The starting design was an 81-residue minibinder that laid its first and third helices along a largely helical surface of the flagellar protein FliJ from Listeriaceae.

Target sequence: MHDKDREIDSWNQRLRHVADDQYAKEREIRRQKQLLDEVDFVHNRNNRLFHELGSTWHRDREMAVFLDTQRHEYQRQHFHVVDGMEEEQVRMEREKRALIEKESDYYAARRKVELGGEQV

Starting binder sequence: MKSEIEKVGEEIIEVGEKLAKLLEDLGKEEAAKVLKKAVDVIEEGIKKIVELKDKGDPEEAKEYLKKGIRLLVEVVKKFAK

Predicted starting complex, target first:
């Protein structure tokens, strides 16, 4: 039986799934941003640790070279990670916008059925 | 009065534990394991610096800190996949 009420129920189920997917994507975006913030914070504190250790061992040339080398390496890797995480966030935001548009399309399709849907 | 090294070390430990938990939640178990080890080694190195200002072996404290710092760089590399 393919009456109007069953088709409307089908669209309602699709709308619920899209809403769930939107919520899950929003959580992913928040967790990615939190992770990026924590990575930046640890990197900044690690650089400060290198600086304070250098002050402690200012007369130890080997240690000073080691700390400077590790600080530069950490900074380089940090920027590489941040670039990748920002690319991932752009992708997640794009996916979220696609889900919003999908929801709009589903509302339009349900409205068409509700108004009679003579061609579909 | 806490030295600047102690303050920064405590902040690294606190944030490192939060970051390790986030890495576990994201399924990056190997990076989380390395980060937890790096945090432990840095904590021990800072403790030895504090204890050793009067009587210690500064080369031992230095080696702990070098190891911990190398592990922190390793964590960032594992993030990059």
């Amino acid at each position: 039986m393919h009456d109007k009420d069953r088709e409307i129920d089908s669209w309602n189920q699709r709308l619920r799934h899209v809403a769930d997917d939107q919520y899950a994507k929003e959580r992913e975006i928040r967790r990615q941003k939190q992770l990026l913030d924590e990575v930046d914070f640890v990197h900044n504190r690690n650089n400060r640790l290198f600086h304070e250790l250098g002050s402690t061992w200012h007369r130890d040339r080997e240690m000073a070279v080691f700390l400077d080398t590790q600080r530069h390496e950490y900074q380089r890797q940090h920027f590489h990670v941040v670039d990748g995480m920002e690319e991932e966030q752009v992708r997640m935001e794009r996916e979220k916008r696609a889900l919003i548009e999908k929801e709009s399309d589903y509302y339009a399709a349900r409205r068409k059925v509700e108004l009679g849907g003579e061609q579909v | 009065m806490k030295s600047e090294i102690e303050k920064v070390g405590e902040e690294i430990i606190e944030v490192g534990e939060k970051l390790a938990k986030l890495l576990e939640d994201l399924g990056k178990e190997e990076a989380a394991k390395v980060l937890k080890k790096a945090v432990d080694v840095i904590e021990e190195g800072i403790k030895k610096i504090v204890e050793l200002k009067d009587k210690g072996d500064p080369e031992e404290a230095k080696e702990y800190l070098k190891k911990g710092i190398r592990l922190l760089v390793e964590v960032v590399k594992k993030f990059a996949k």

All structures and binding effects described here, however plausible, were computed and not measured. Binder helix 1 ran along the target from Arg31 to Glu52, while helix 3 contacted the target aromatics Phe50, Trp57, Phe66 and Tyr74. Helix 2 contributed Ile49, which rested against target Trp57. Each variant was made from the parent sequence, meaning the best design up to that point. Residues belong to the binder unless assigned to the target.

Tyrosine in place of Val73 was a predicted regression from the parent sequence. The valine had rested against target Glu73 and Tyr74, and the variant could not be placed on the target with confidence. The aromatic ring was probably too bulky for this site.

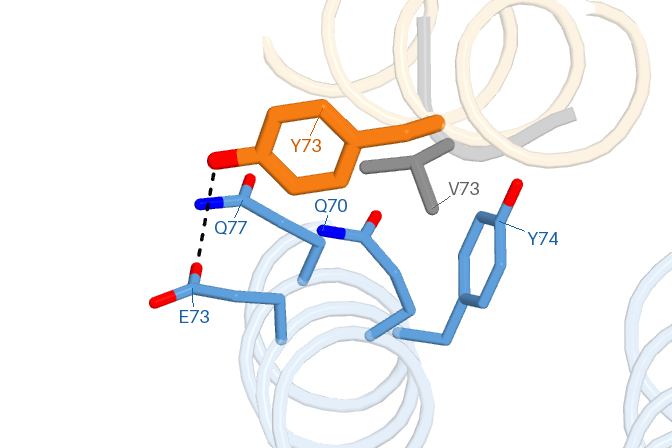
Tyrosine in place of Val73 near target Gln70, Glu73, Tyr74 and Gln77, with the old side chain in gray, the new one in orange and target residues in blue. Throughout, dashed lines are the polar contacts of just the one model drawn; the text counts only contacts that most of the models share.

Introducing leucine in place of Lys62 and phenylalanine in place of Leu72 was predicted to weaken binding. Lys62 had lain against target Trp57 and Met63 and formed salt bridges with target Asp60 and Glu62, whereas Leu72 only grazed the target. No reliable complex emerged. Either the lost charge or the added bulk could have been responsible.

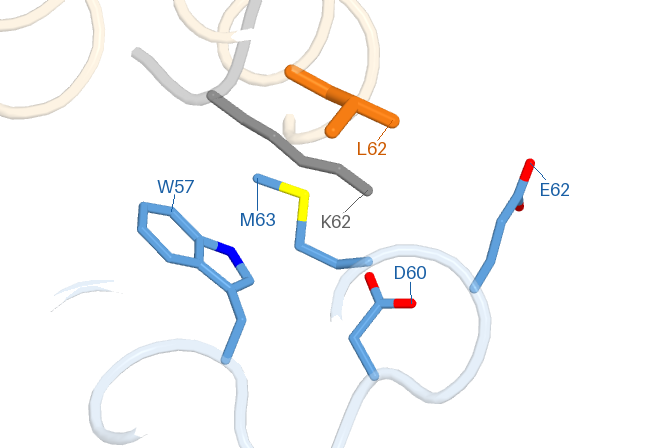
Leucine in place of Lys62, with target Trp57, Asp60, Glu62 and Met63.

With tryptophan in place of Asp25 and serine in place of Ala80, the binder was expected to bind about as tightly. Trp25 leaned on target Arg31, replacing a salt bridge. Ser80 hydrogen-bonded to target Gln77 and settled against target His80 and Val81, which alanine had only brushed. The new contacts brought no net benefit, and the parent sequence was kept.

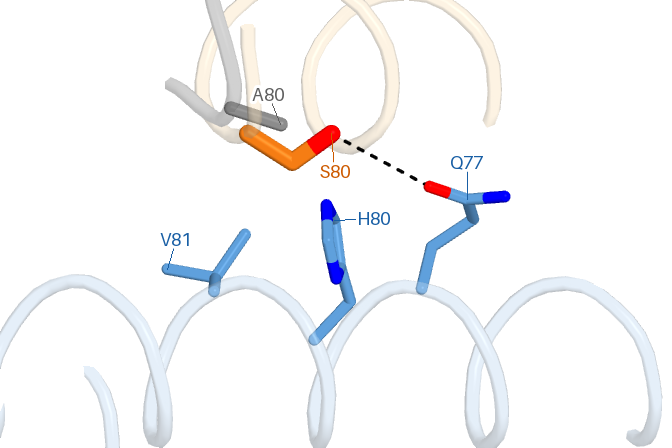
Serine in place of Ala80, with target Gln77, His80 and Val81.

The computed outcome of glutamine in place of Lys62 and asparagine in place of Lys66 was a loss of binding. Both lysines had paired with target Glu62, and Lys62 also with target Asp60. The variant had no well-defined binding mode, suggesting that neutral, shorter amides suited this acidic patch and its hydrophobic neighbors poorly.

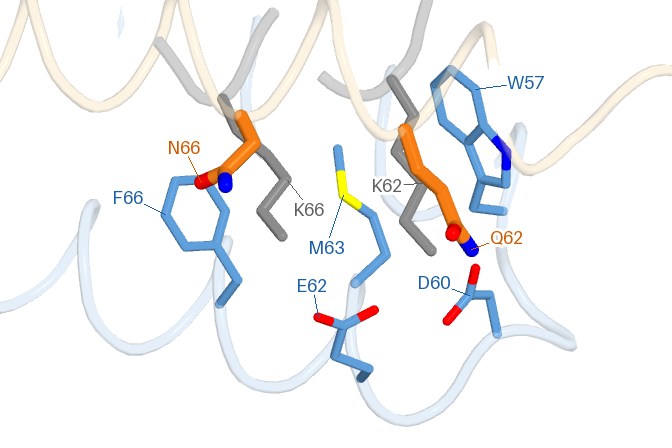
Glutamine in place of Lys62 and asparagine in place of Lys66, overlaid on the parent pose beside target Trp57, Asp60, Glu62, Met63 and Phe66.

Overall, lysine in place of Asp25 and leucine in place of Ile69 left predicted binding essentially unaffected. Position 25 lost its salt bridge to target Arg31 and found no stable partner. Leu69 kept target Phe50 and Phe66 but not Gln70, so the aromatic pair appeared to accept either aliphatic shape.

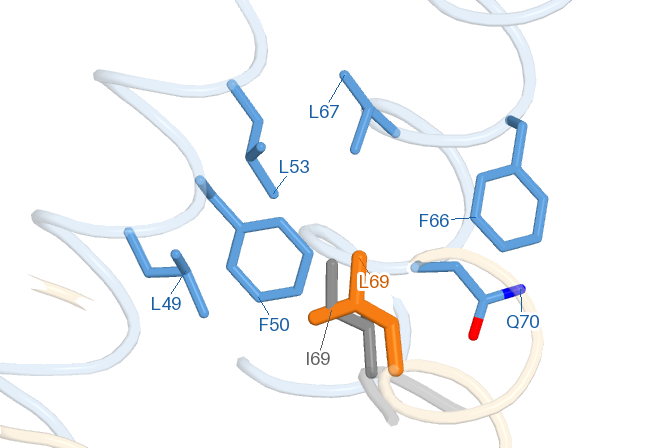
Leucine in place of Ile69, with target Phe50, Phe66, Gln70 and nearby leucines.

Leucine in place of both Val15 and Val76 gave no appreciable predicted change from the parent sequence. Leu15 stayed on target Phe41 and exchanged target Val42 for Arg45. Leu76 added target His78 to the valine's contacts with target Tyr74 and Gln77. The substitutions may each have been neutral or may have offset one another.

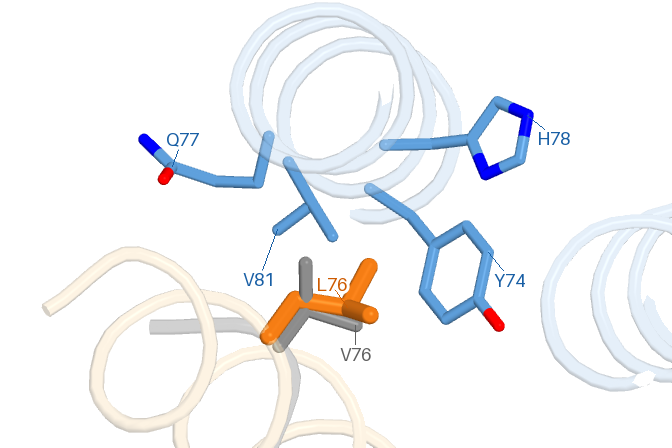
Leucine in place of Val76, with target Tyr74, Gln77, His78 and Val81.

Putting leucine in place of Ile12 and glutamate in place of Leu65 made modelled binding weaker. Ile12 had contacted target Arg45 and Leu49, and Leu65 target Trp57, but the variant's placement was uncertain. A carboxylate against the indole ring was the likelier cause, although it was not tested alone.

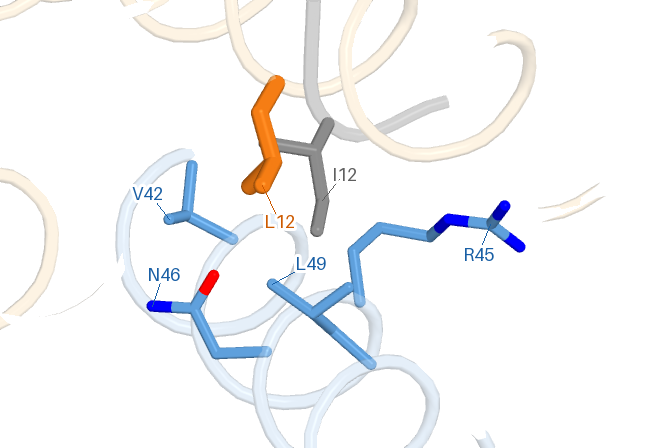
Leucine in place of Ile12, with target Val42, Arg45, Asn46 and Leu49.

With alanine in place of Val15 and arginine in place of Lys66, the binder was expected to bind more tightly. Ala15 kept target Phe41 but lost Val42, and Arg66 stayed on target Met63 and Phe66 without the salt bridge to target Glu62. Elsewhere, Leu26, Leu65 and Ile69 gained target Arg31, Met63 and Leu53, respectively, while Asp25 lost its salt bridge. The benefit may therefore have come from a small resettling of the binder. Both substitutions were carried forward.

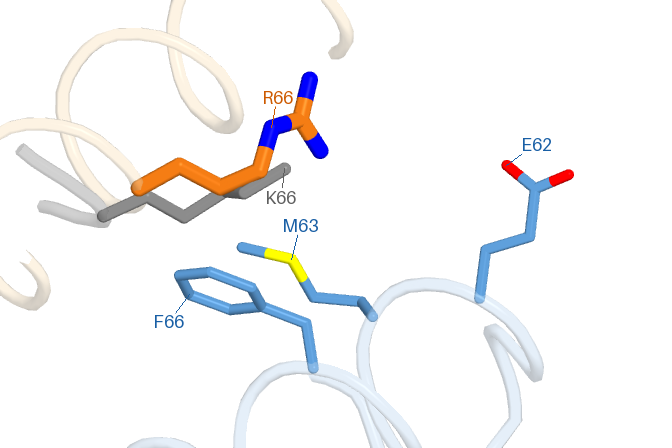
Arginine in place of Lys66, with target Glu62, Met63 and Phe66.

The outcome of glutamate in place of Asp25 and leucine in place of Val76 was a large predicted gain in binding. The longer acid formed a salt bridge with target Arg31, which aspartate had scarcely reached in the parent sequence. Leu76 covered target Val81 in addition to Tyr74, Gln77 and His78. Greater reach plausibly helped, but neither substitution could be credited alone, and Leu76 had earlier given no gain alongside Leu15. This variant became the parent sequence.

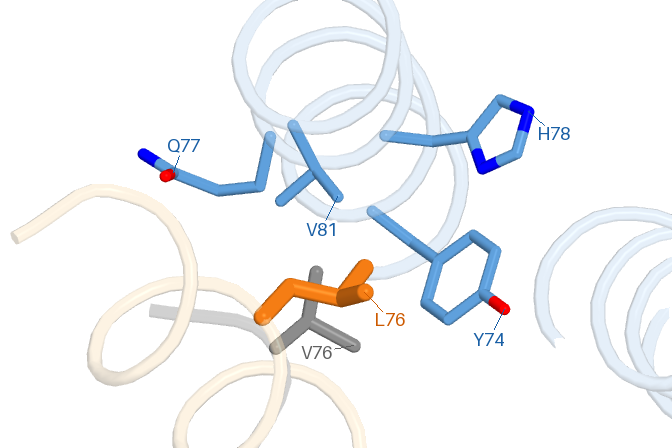
Leucine in place of Val76, beside target Tyr74, Gln77, His78 and Val81.

Taken together, serine in place of Ile42 and tryptophan in place of Phe79 gave much poorer predicted binding. Ser42 lost the contact with target Leu49, while Trp79 met the same target residues as before, Leu35, Val39 and Val81. Ile5 and Ile49 also lost contacts, though others formed. Removing hydrophobic support from helix 2 or enlarging position 79 could have shifted the binder.

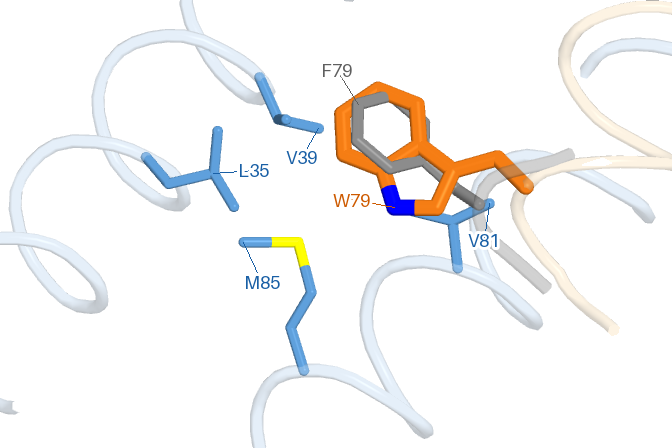
Tryptophan in place of Phe79, with target Leu35, Val39, Val81 and Met85.

Phenylalanine in place of both Leu19 and Leu23 was a large predicted regression from the parent sequence. Phe19 kept target Val42 but exchanged target Glu38 for Val39, and Phe23 lost a marginal contact with target Leu35. Ile5, Leu22 and Ala61 gave up contacts too, suggesting that the added bulk disturbed how the helices sat.

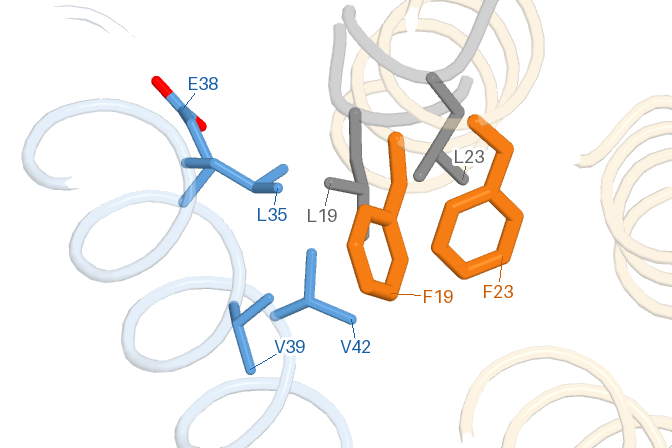
Phenylalanine in place of Leu19 and Leu23, with target Leu35, Glu38, Val39 and Val42.

Introducing methionine in place of Glu4 and glutamine in place of Glu11 was predicted to make little difference to binding. Met4 stayed against target Glu52, shedding both a like-charge pairing with it and a salt bridge to target Arg48. Gln11 still lay on target Arg45 but traded salt bridges to both arginines for a hydrogen bond to target Arg48. Relief of repulsion may have balanced the lost attraction.

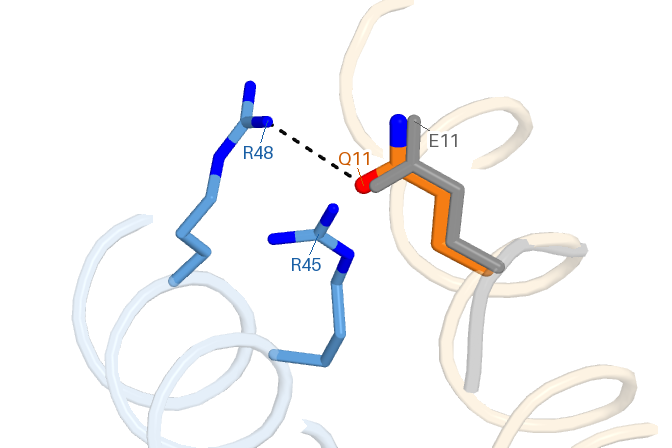
Glutamine in place of Glu11, with target Arg45 and Arg48.

With glycine in place of Lys18 and proline in place of Leu26, the binder was expected to bind far less tightly. Lys18 had formed a salt bridge with target Glu38, and Leu26 had covered target Arg31 and Leu35. Neither replacement held a stable contact. Glycine and proline also disfavor helices and may have destabilized helix 1.

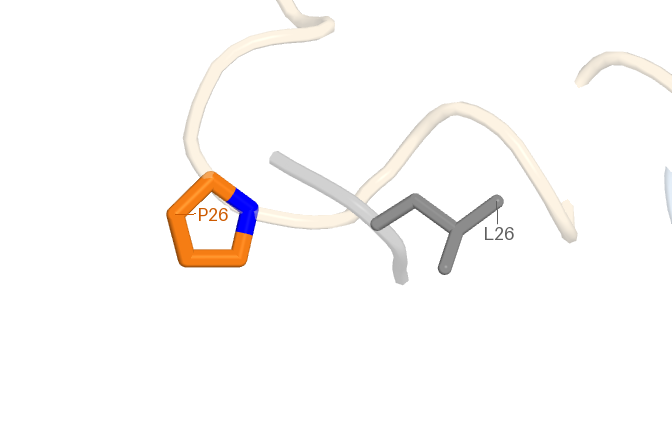
Proline in place of Leu26, with the parent binder overlaid on the new pose and no target residue near enough to draw.

The computed outcome of glutamate in place of Lys77 was a large loss of binding. Both side chains rested on target Gln77, and the contact lost was a distant one, between Ile42 and target Leu49. Local packing thus explained little. Repulsion from target Glu73, the lysine's salt-bridge partner in the starting design, was a plausible cause.

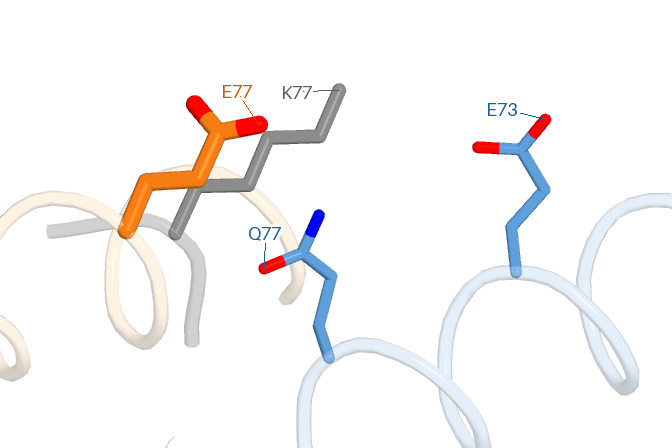
Glutamate in place of Lys77, with target Glu73 and Gln77.

On balance, phenylalanine in place of Leu23 and asparagine in place of Val73 left predicted binding about the same. Phe23 made fuller contact with target Leu35. Asn73 kept target Tyr74, added target Glu73, and hydrogen-bonded to target Gln70 and the nearby backbone. Against this, Glu25 lost its salt bridge and Phe79 lost target Val39. The tolerance of Phe23 here pointed toward Phe19 as the problem in the earlier double-phenylalanine variant.

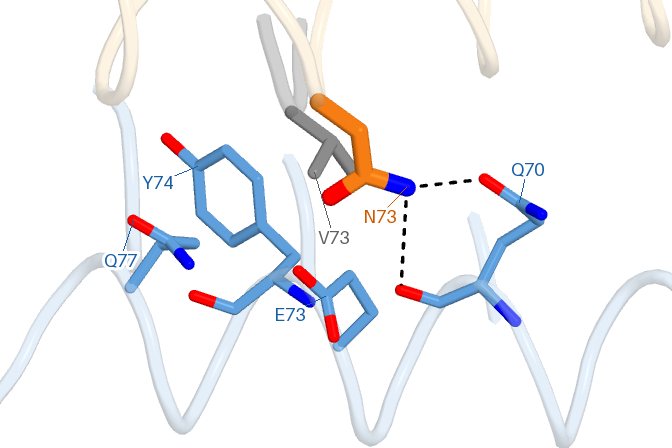
Asparagine in place of Val73, with target Gln70, Glu73, Tyr74 and Gln77.

Methionine in place of Ile49 and tyrosine in place of Leu72 produced a marked predicted regression from the parent sequence. Met49 reached target Leu53 and Thr56 as well as Trp57. Tyr72 engaged target Asn46 and Tyr74, which leucine had only skimmed, and hydrogen-bonded to the former. However, Lys18 and Ala61 lost packing against target Glu38 and Trp57, so the new contacts may have come at the expense of the wider fit.

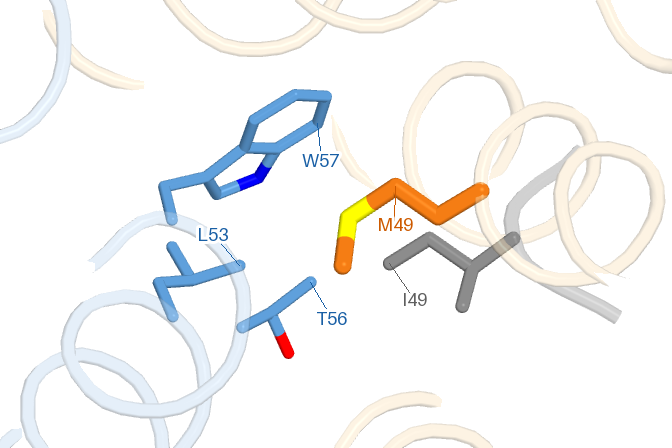
Methionine in place of Ile49, with target Leu53, Thr56 and Trp57.

Putting leucine in place of Phe79 was predicted to tighten binding. The ring had touched target Leu35, Val39 and Val81, whereas leucine kept only target Val81, and neighboring Ala80 gained target His80. The smaller side chain perhaps let the end of helix 3 sit more closely. This substitution joined the parent sequence.

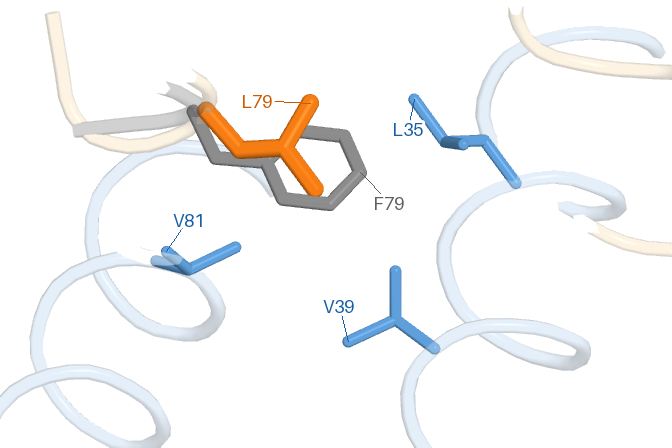
Leucine in place of Phe79, with target Leu35, Val39 and Val81.

With phenylalanine in place of Leu65 and valine in place of Ile69, the binder was expected to bind about as tightly. Position 65 retained target Leu53 and Trp57, and position 69 retained target Phe50, Phe66 and Gln70, with some contacts shifting elsewhere. Both sites appeared to tolerate a change in hydrophobic size, at least in combination.

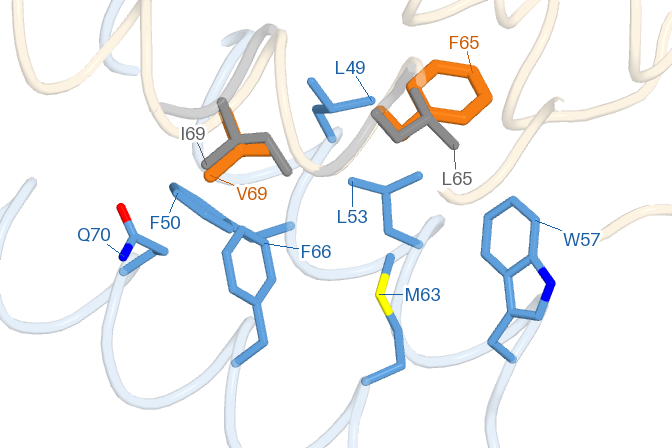
Phenylalanine in place of Leu65 and valine in place of Ile69, with target residues including Phe50, Leu53, Trp57 and Phe66.

The outcome of tyrosine in place of Leu19 was a predicted loss of binding. Tyrosine added target Leu35 to the existing contacts with target Glu38, Val39 and Val42, but Ala61 and Leu72 lost target Trp57 and Tyr74. As suspected for phenylalanine, a ring here may have displaced helix 3 from the target.

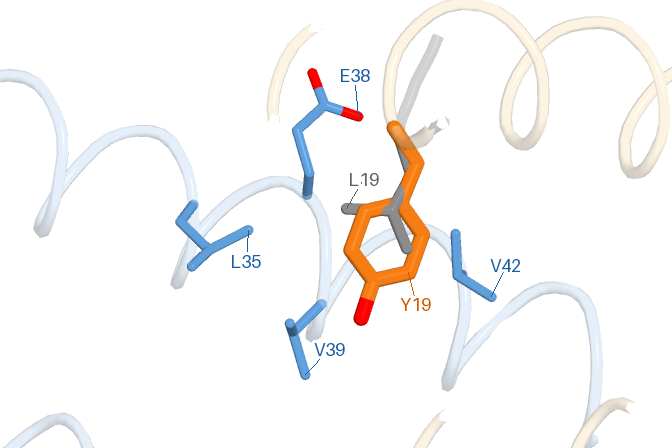
Tyrosine in place of Leu19, with target Leu35, Glu38, Val39 and Val42.

The best design carried alanine in place of Val15, glutamate in place of Asp25, arginine in place of Lys66, and leucine in place of both Val76 and Phe79. Its interface was modelled with confidence, and its predicted binding was far better than that of the starting design.

Final binder sequence: MKSEIEKVGEEIIEAGEKLAKLLEELGKEEAAKVLKKAVDVIEEGIKKIVELKDKGDPEEAKEYLRKGIRLLVEVLKKLAK

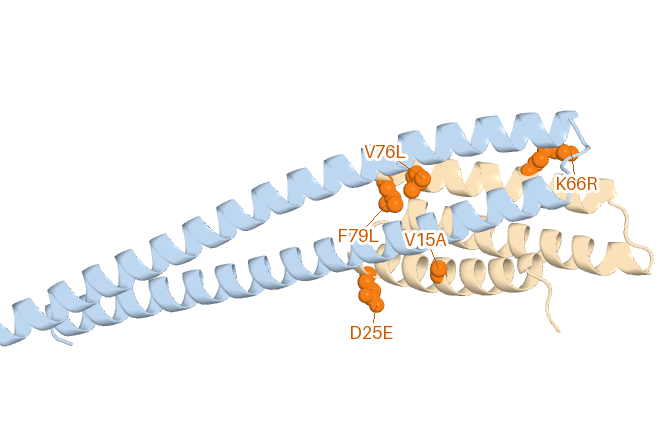
The final complex, with the target in pale blue, the binder in pale orange and side chains that differ from the start as orange spheres.

The predictions favored a mostly aliphatic binding face of moderate bulk. On helix 3, Leu65 and Ile69 covered target Phe50, Leu53, Trp57 and Phe66, while Val73, Leu76 and Leu79 followed the target from Tyr74 to Val81. Position 73 accepted a compact side chain, valine or asparagine. On helix 1, Val8, Ile12, Ala15, Leu19, Leu22 and Leu26 lined the target between Arg31 and Leu49.

Around that face, the favored design had long basic residues at positions 62 and 66, lying over target Trp57, Met63 and Phe66 near an acidic patch. Lys18 and Lys77 faced target Glu38 and Glu73, and Glu11 and Glu25 faced target arginines, although the salt bridges of these two glutamates could be lost without a net predicted cost. The predictions disfavored tyrosine at 19 or 73 and glutamate at 77, and preferred leucine to phenylalanine at 79. Paired substitutions also argued, less directly, against removing the charge at 62, polar residues at 42 or 65, aromatic rings at 72, and helix breakers in helix 1. Side chains that fitted the available space and matched the local charge were generally favored over larger ones that simply touched more of the target.